The target is a DNA-binding response regulator from a Legionellales bacterium: MKKIKVILVDDHAVVRAGYKILLKDIDDIEVAAEAENGNEAIELIKNNKYDVIVTDMSLPDIGGIDLIRKIKTINSDSKILVVTMHEEVVYVEQALHSGAMGYMTKSADPQLLSKAIRQISRGKKYIDDELQQRMTYEGSRDKDSILSRLSTREFEIFCLLAEGLNTNEISKKLNISYKTSANYSTNIKSKLGATTVADVARIAIRYNIIKV

The starting minibinder is: SKELKKKFREKLHIFLKIQAEIFQLERFLRVVELERKEVMSKKKKSKKDKKKEKILEKMIENLEKIIDKLKKENEKISDVLIELEKEIEKEEQ

Backbone model:
């Protein structure tokens, strides 16, 4: 029997260990590798073939959307399952647009992990029922939103700005130059009609990017 | 054993739910801190501004306390998960 080869990408060792235990007795799934950050994951994926890449979006060294795009550049056939704390509909849509095949919240029942892996390995998208329901509702409301003006990269940086990260912190988080980070921040504020980071945060609350 | 793995899965689910709650509370805390900074940066503060600043300061304090309690609870659950992992590995030898 050929097993679905999986790489687990998450910076929390307890989470990786937990997923390995959950998957260990699954006959058709093999956890073939682990990575604790995005750069380690990229190197492993360059040098090995995995059927499914299970990745967090909140990695210490690379933005999650950027990681998805880089993985798809290395191998366009890669099946990417996002498992993350991010529940915002726009981020789900941007992840799928960037090439993710599945999106699952970490708060979901971890027993669903094997189901999601199998489903996306067969080329079928997986999205949590709760997220799917929210996407239908919010998608019909959000198509005219100012956030749709942001590129995928701009949206990622918008979220970091709304969390209070400054230009230098964003540059380190995404492994981009200070100048590039500053240019993105300026463009995002211009596109949103924001003058301050607090304006950015208020927009994030208005559009449910930050729950209150 | 099957019982140990079930116990592990249940504890892992609780751990991840608490992590998700901490994540959302920390994001909200940063938004409240940004709002306070904006009010504090005003050259002239109205009576309404001073009241808002005090409310925001209380919110920050309460959020920090809640986040700290949740983090401590998850440290305990993490310890339990580590011990359960060791027991499961021992049984599989």
């Amino acid at each position: 029997m050929k097993k679905i080869k999986v790489i687990l990408v998450d910076d929390h060792a307890v989470v990786r260990a937990g997923y390995k235990i959950l998957l260990k007795d699954i006959d058709d799934i093999e956890v073939a590798a682990e990575a604790e950050n995005g750069n380690e994951a990229i190197e492993l994926i360059k040098n090995n073939k995995y059927d499914v890449i299970v990745t967090d979006m909140s990695l210490p060294d690379i933005g999650g959307i950027d990681l998805i795009r880089k993985i798809k550049t290395i191998n366009s056939d890669s099946k990417i399952l996002v498992v993350t704390m991010h529940e915002e509909v726009v981020y789900v849509e941007q992840a799928l647009h960037s090439g993710a095949m599945g999106y699952m919240t970490k708060s979901a029942d971890p027993q669903l992990l094997s189901k999601a892996i199998r489903q996306i390995s067969r080329g079928k998208k997986y999205i949590d029922d709760e997220l799917q329901q929210r996407m239908t509702y919010e998608g019909s409301r959000d198509k005219d939103s100012i956030l749709s003006r942001l590129s995928t990269r701009e949206f990622e940086i918008f979220c970091l700005l709304a969390e209070g990260l400054n230009t230098n912190e964003i540059s380190k988080k995404l492994n981009i130059s200070y100048k590039t980070s500053a240019n993105y921040s300026t463009n995002i504020k211009s596109k949103l009609g924001a003058t301050t980071v607090a304006d950015v945060a208020r927009i994030a609350i208005r559009y449910n990017i930050i729950k209150v | 054993s099957k019982e140990l793995k079930k116990k592990f899965r249940e504890k892992l689910h609780i751990f991840l739910k608490i992590q998700a709650e901490i994540f959302q509370l920390e994001r909200f805390l940063r938004v409240v801190e940004l709002e306070r900074k904006e009010v504090m940066s005003k050259k002239k503060k109205s009576k309404k501004d001073k009241k808002k600043e005090k409310i925001l300061e209380k919110m920050i304090e309460n959020l920090e306390k809640i986040i700290d309690k949740l983090k401590k609870e998850n440290e305990k659950i993490s310890d339990v998960l580590i011990e359960l992992e060791k027991e499961i590995e021992k049984e599989e030898q």

All structures and changes in binding described here are computed predictions, and none has been checked by measurement.

## Position 9

After R to F at position 9, how well does this binder bind? Probably about as well as before. Phenylalanine keeps arginine's contacts with target L22 and Q111 and adds I21, but cannot hydrogen-bond to Q111. Binder L12 also loses touch with target L22. Gains and losses may cancel, and the starting design remains the running best.

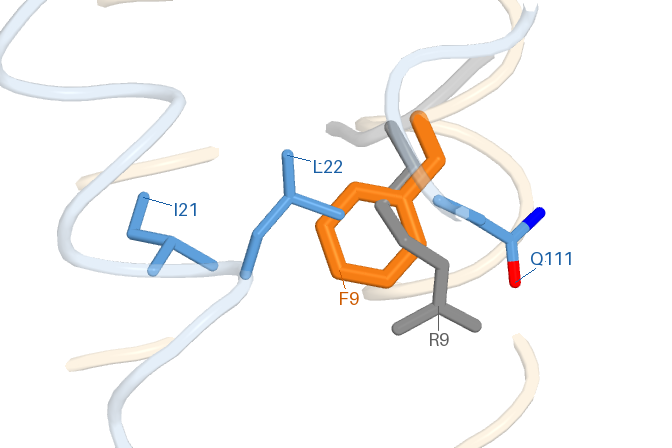
R to F at position 9, with the old side chain gray, the new one orange and target I21, L22 and Q111 blue. Here and below, any dashes link polar atoms that lie close in one sampled model; only those that persist from model to model count as bonds in the text.

## Serine at position 12

Is the binder worse than the running best after L to S at position 12? Yes, it is predicted to bind far worse. Leucine rests against target G18, L22 and P110. With serine, the binder cannot be placed reliably, so we can only infer that a small polar group leaves this nonpolar patch unfilled. Leucine stays.

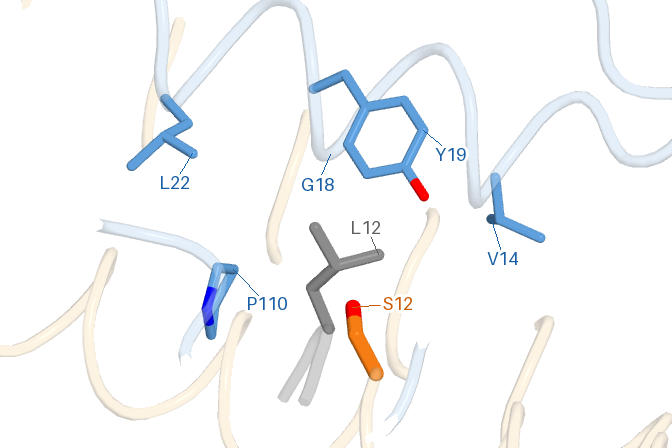
L to S at position 12, near target G18, L22 and P110.

## Position 8

With F to W at position 8, would the binder hold on more firmly? No, the prediction is much less firmly, and the mutation is dropped. Tryptophan keeps the contacts with target G18 and I21 and adds L22. Binder L16 also reaches target V15, and binder E38 hydrogen-bonds to target T196. These gains do not explain the setback.

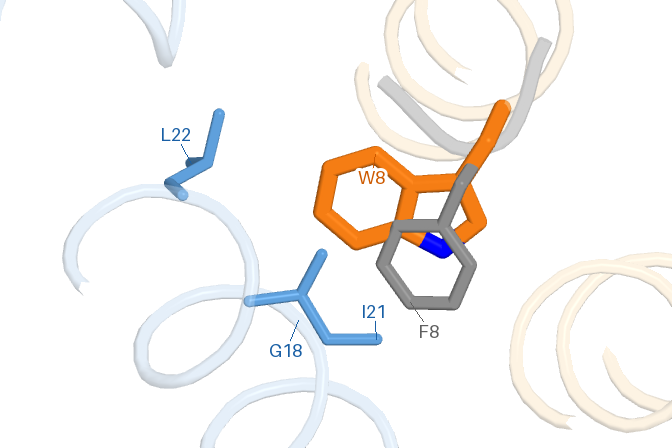
F to W at position 8, beside target G18, I21 and L22.

## Histidine at position 12

Does L to H at position 12 weaken or strengthen the grip? It greatly weakens the predicted grip. Histidine keeps target G18, touches V14 and Y19 and hydrogen-bonds to the V14 backbone, but gives up L22 and P110. Binder R9 leaves target L22 and Q111 for a salt bridge with D25. Polar bonds seem a poor substitute for nonpolar packing here, and leucine stays.

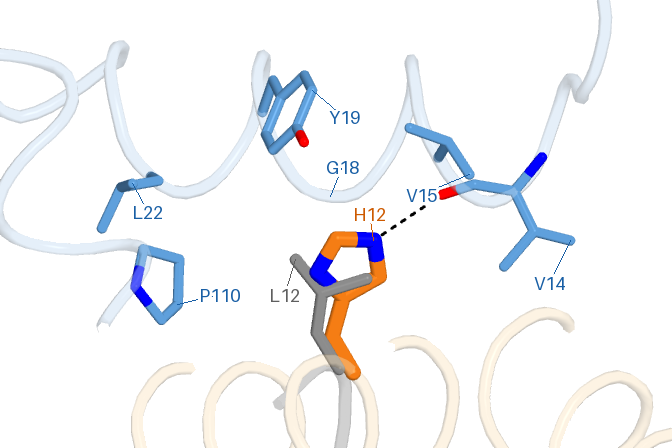
L to H at position 12, among target V14, G18, Y19, L22 and P110.

## Positions 20, 27 and 92

Do A to E at position 20, R to A at position 27 and E to L at position 92 improve binding, or are they a liability? Together they are a large predicted liability, and none is kept.

Binder A27 still touches target I210, but loses arginine's salt bridges to E88 and E163 and its hydrogen bond to the I209 backbone. Binder L92 meets target K24 without the former salt bridge, while binder E20 presses against target M85. The binder shifts, and its R9 leaves target L22 and Q111. Lost charge pairs are a plausible cause, though this step isolates no single mutation.

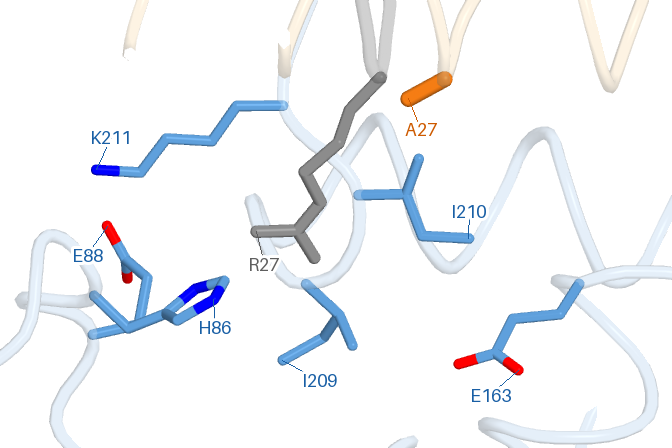
R to A at position 27, with target E88, E163, I209 and I210.

## Position 5

How well does the binder bind after K to E at position 5? Probably less well, so lysine stays. Lysine pairs with target D25, whereas glutamate pairs with target K24 and probably repels D25. Two other links also go: binder R9's hydrogen bond to target Q111 and binder E38's salt bridge to target R202.

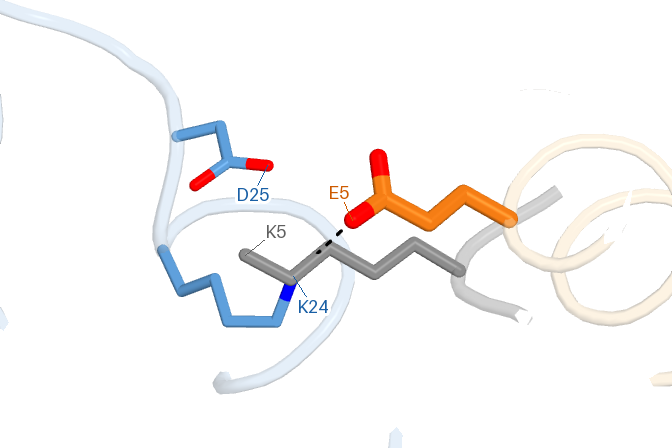
K to E at position 5, beside target K24 and D25.

## Position 16

Does L to F at position 16 leave a worse binder than the running best? Yes, it is expected to bind worse, and it is set aside. Leucine lies against target K106, and phenylalanine adds V15 and Y19. The ring may fit awkwardly, but the contacts alone do not account for the loss.

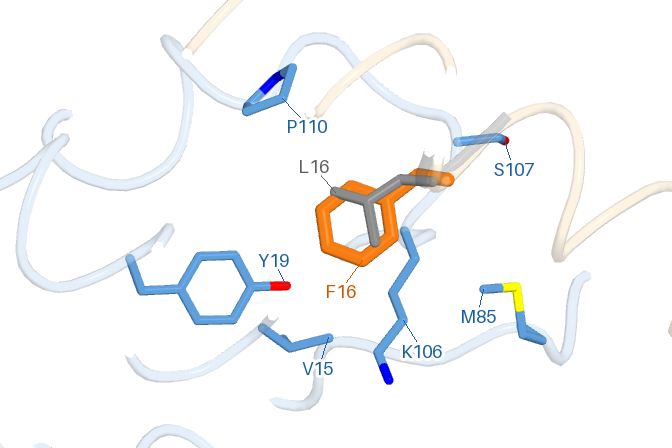
L to F at position 16, near target V15, Y19 and K106.

## Positions 24, 85 and 92

Would Q to M at position 24, E to M at position 85 and E to Y at position 92 give a firmer hold? No, the modelled hold is about as firm as before. Binder M24 settles against target K211, and binder M85 extends from target I21 to A17. Binder Y92 trades the salt bridge with target K24 for packing against K24 and D25 and a hydrogen bond to D25. With no net benefit, none is carried forward.

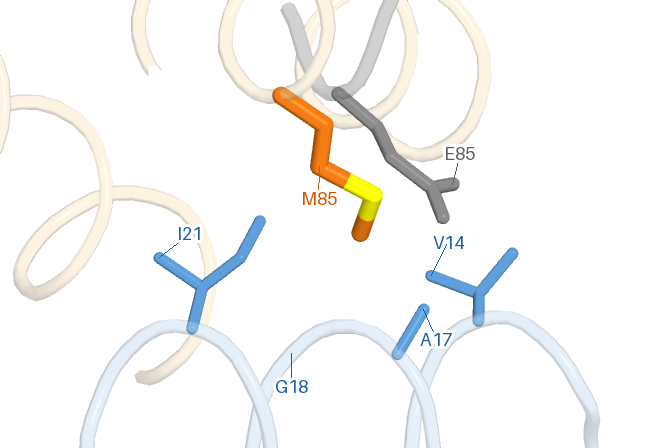
E to M at position 85, with target A17 and I21.

## Tyrosine at position 15

Does F to Y at position 15 loosen or tighten the grip? Neither, as the computed grip is essentially unchanged. Both rings lean on target V14, and the added hydroxyl finds no evident partner. Phenylalanine stays.

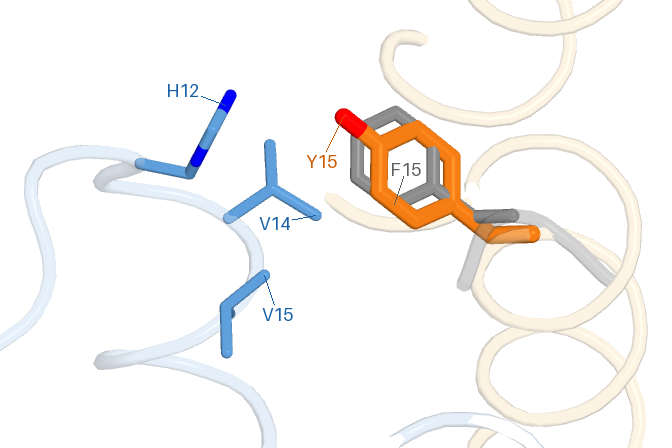
F to Y at position 15, near target H12, V14 and V15.

## Position 17

Is K to Y at position 17 an improvement or a liability? It is predicted to be a liability, so lysine remains. Either side chain only grazes target S107, which leaves the result unexplained.

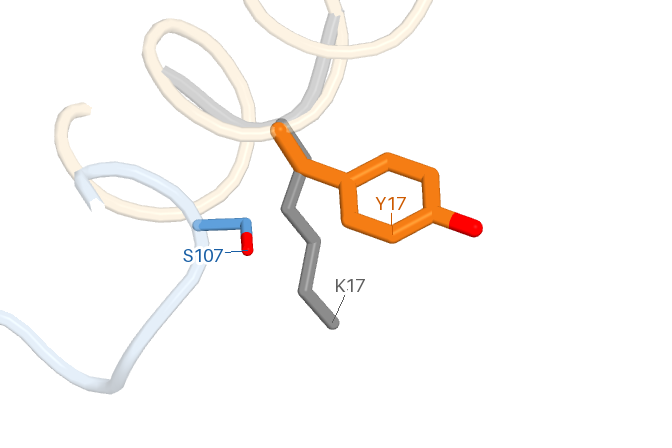
K to Y at position 17, beside target S107.

## Phenylalanine at position 12

After L to F at position 12, how well does the binder bind? Probably better than before. Phenylalanine keeps target G18, L22 and P110 and also reaches V15 and Y19, although binder R9 loses its hydrogen bond to target Q111. The ring seems to fill the patch more completely, without the polarity of serine or histidine. This becomes the running best.

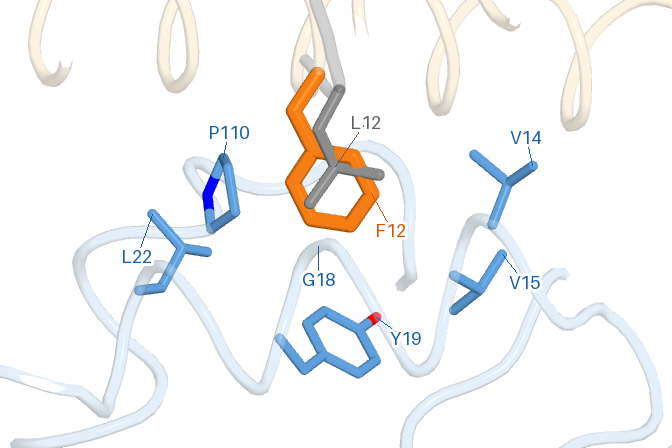
L to F at position 12, among target V15, G18, Y19, L22 and P110.

## Position 8 revisited

With binder F12 in place, is the design worse than the running best after F to W at position 8? No, it probably binds about the same, and the mutation is not kept. Tryptophan again adds target L22 to G18 and I21. Its earlier heavy penalty is absent, which suggests that its effect depends on the neighboring residue at binder position 12.

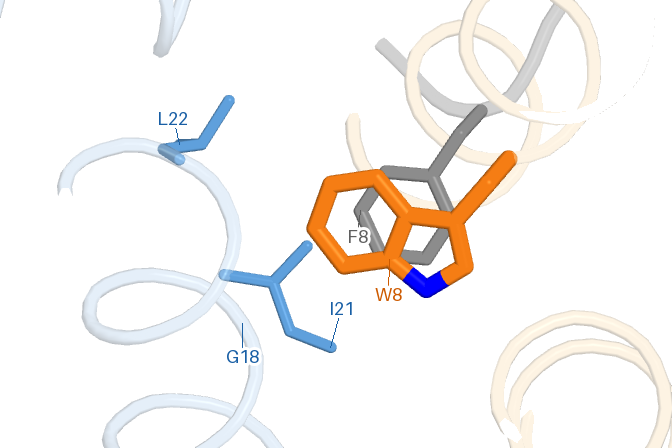
F to W at position 8, with target G18, I21 and L22.

## Positions 5, 20 and 91

Would the binder hold more firmly with K to L at position 5, A to M at position 20 and E to A at position 91? No, it is expected to hold about as firmly. Binder L5 forfeits the salt bridge with target D25, while binder M20 packs against target M85 and S107, which alanine only brushes. Position 91 has no lasting contact either way. The effects may offset each other, and the running best stands.

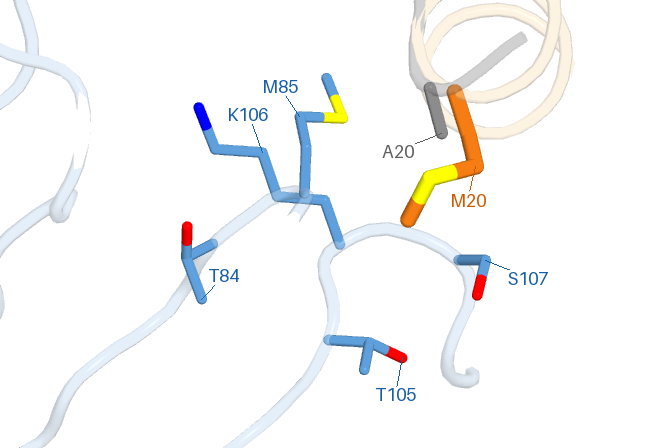
A to M at position 20, near target M85 and S107.

## Positions 8, 28 and 34

Do F to Y at position 8, F to Y at position 28 and L to I at position 34 weaken or strengthen the grip? They strengthen the predicted grip, and all three join the running best.

Binder Y8 keeps target G18 and I21, while binder Y28 keeps target V212 but loses I205. Binder I34 adds target A198 to G164 and V197, and binder R9 regains its hydrogen bond to target Q111. These modest changes of shape may refine the fit, but the credit belongs to the group.

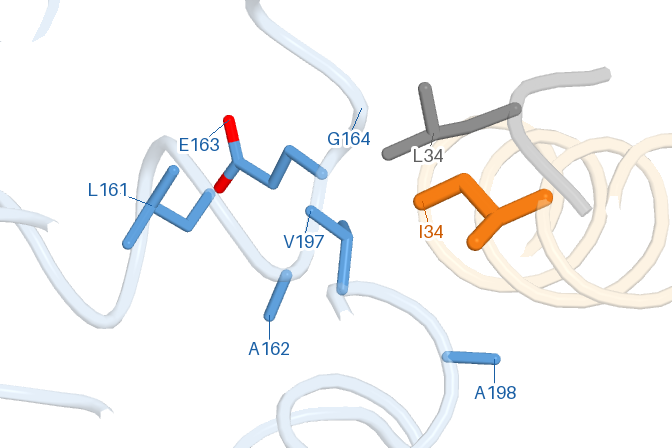
L to I at position 34, with target G164, V197 and A198.

## Position 35

Does E to L at position 35 help binding or hinder it? Neither, for the prediction is neutral. Glutamate's salt bridge with target R202 gives way to packing against A198 and R202, and binder I34 gains target A201. Nonpolar contact may compensate for the lost charge pair. Glutamate stays.

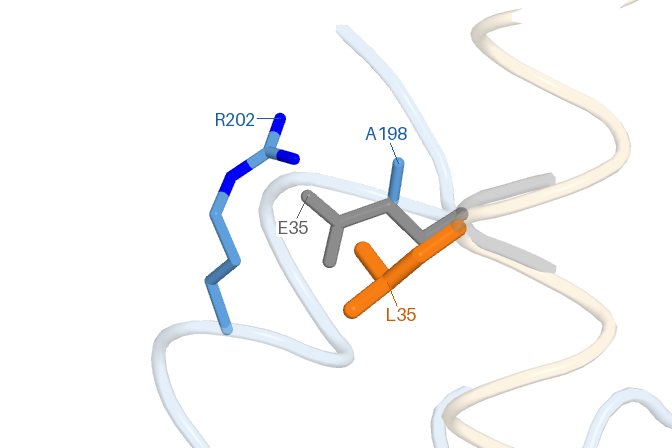
E to L at position 35, beside target A198 and R202.

## Tryptophan at position 15

How well does the binder bind after F to W at position 15? Probably about as well as before. The larger ring spreads from target V14 to H12 and V15, yet the extra coverage appears to add little. Phenylalanine is retained.

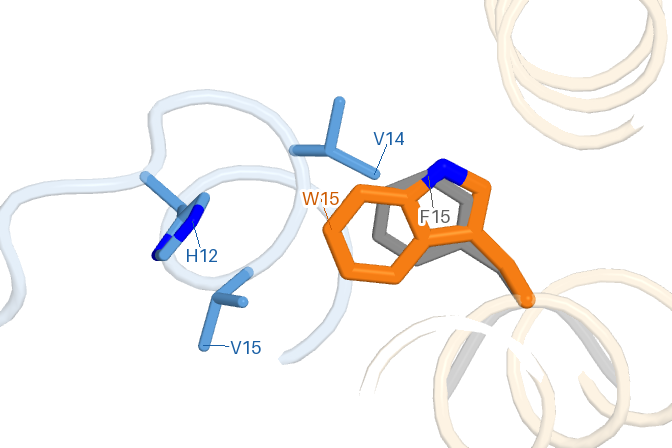
F to W at position 15, with target H12, V14 and V15.

## Positions 12, 35 and 38

Is the binder worse than the running best after F to Y at position 12, E to A at position 35 and E to A at position 38? Yes, it is predicted to bind far worse, and all three are dropped.

Binder Y12 keeps phenylalanine's contacts and hydrogen-bonds to the backbone of target V15. The alanines lose both salt bridges to target R202 and the hydrogen bond to T196. Binder R9 also loses its hydrogen bond to target Q111, and binder L16 leaves target K106. The lost charge pairs, a hydroxyl in a nonpolar patch, or both could be responsible.

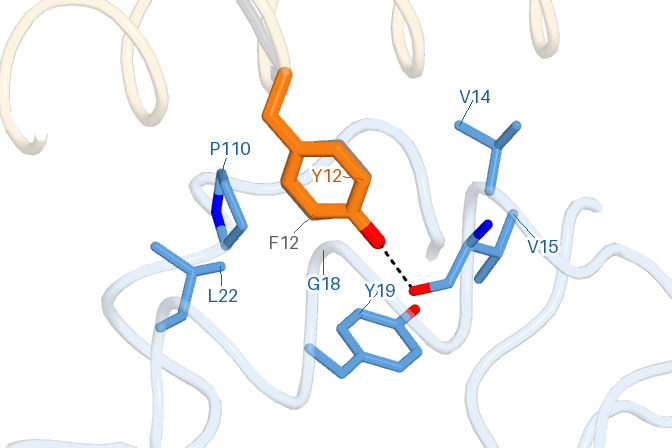
F to Y at position 12, among target V15, G18, Y19, L22 and P110.

## What the target wants

The best design overall carries L to F at position 12, F to Y at positions 8 and 28, and L to I at position 34. It is predicted to bind far better than the start, with a confidently modelled interface.

Its sequence is: SKELKKKYREKFHIFLKIQAEIFQLERYLRVVEIERKEVMSKKKKSKKDKKKEKILEKMIENLEKIIDKLKKENEKISDVLIELEKEIEKEEQ

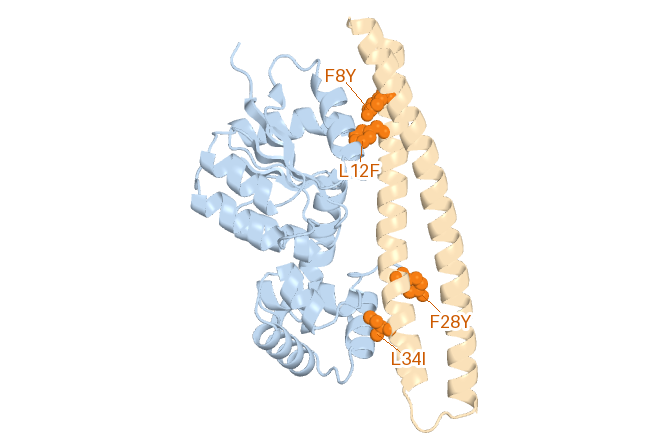
The whole final complex, with the target pale blue, the binder pale orange and side chains that differ from the start as orange spheres.

The predictions favor a large nonpolar side chain at binder position 12, with phenylalanine against target V15, G18, Y19, L22 and P110. They also favor binder Y8, Y28 and I34 as a set and leucine over phenylalanine at 16, while position 15 accepts phenylalanine, tyrosine or tryptophan.

Around this packing, the favored design matches charges: binder K5 with target D25, binder R27 with target E88 and E163, and binder E35 and E38 with target R202. Much of that evidence comes from grouped mutations, and leucine is tolerated at 35.

The predictions argue against serine or histidine at 12, glutamate at 5, tyrosine at 17, tryptophan at 8 alongside leucine at 12, and combinations that remove several salt bridges at once.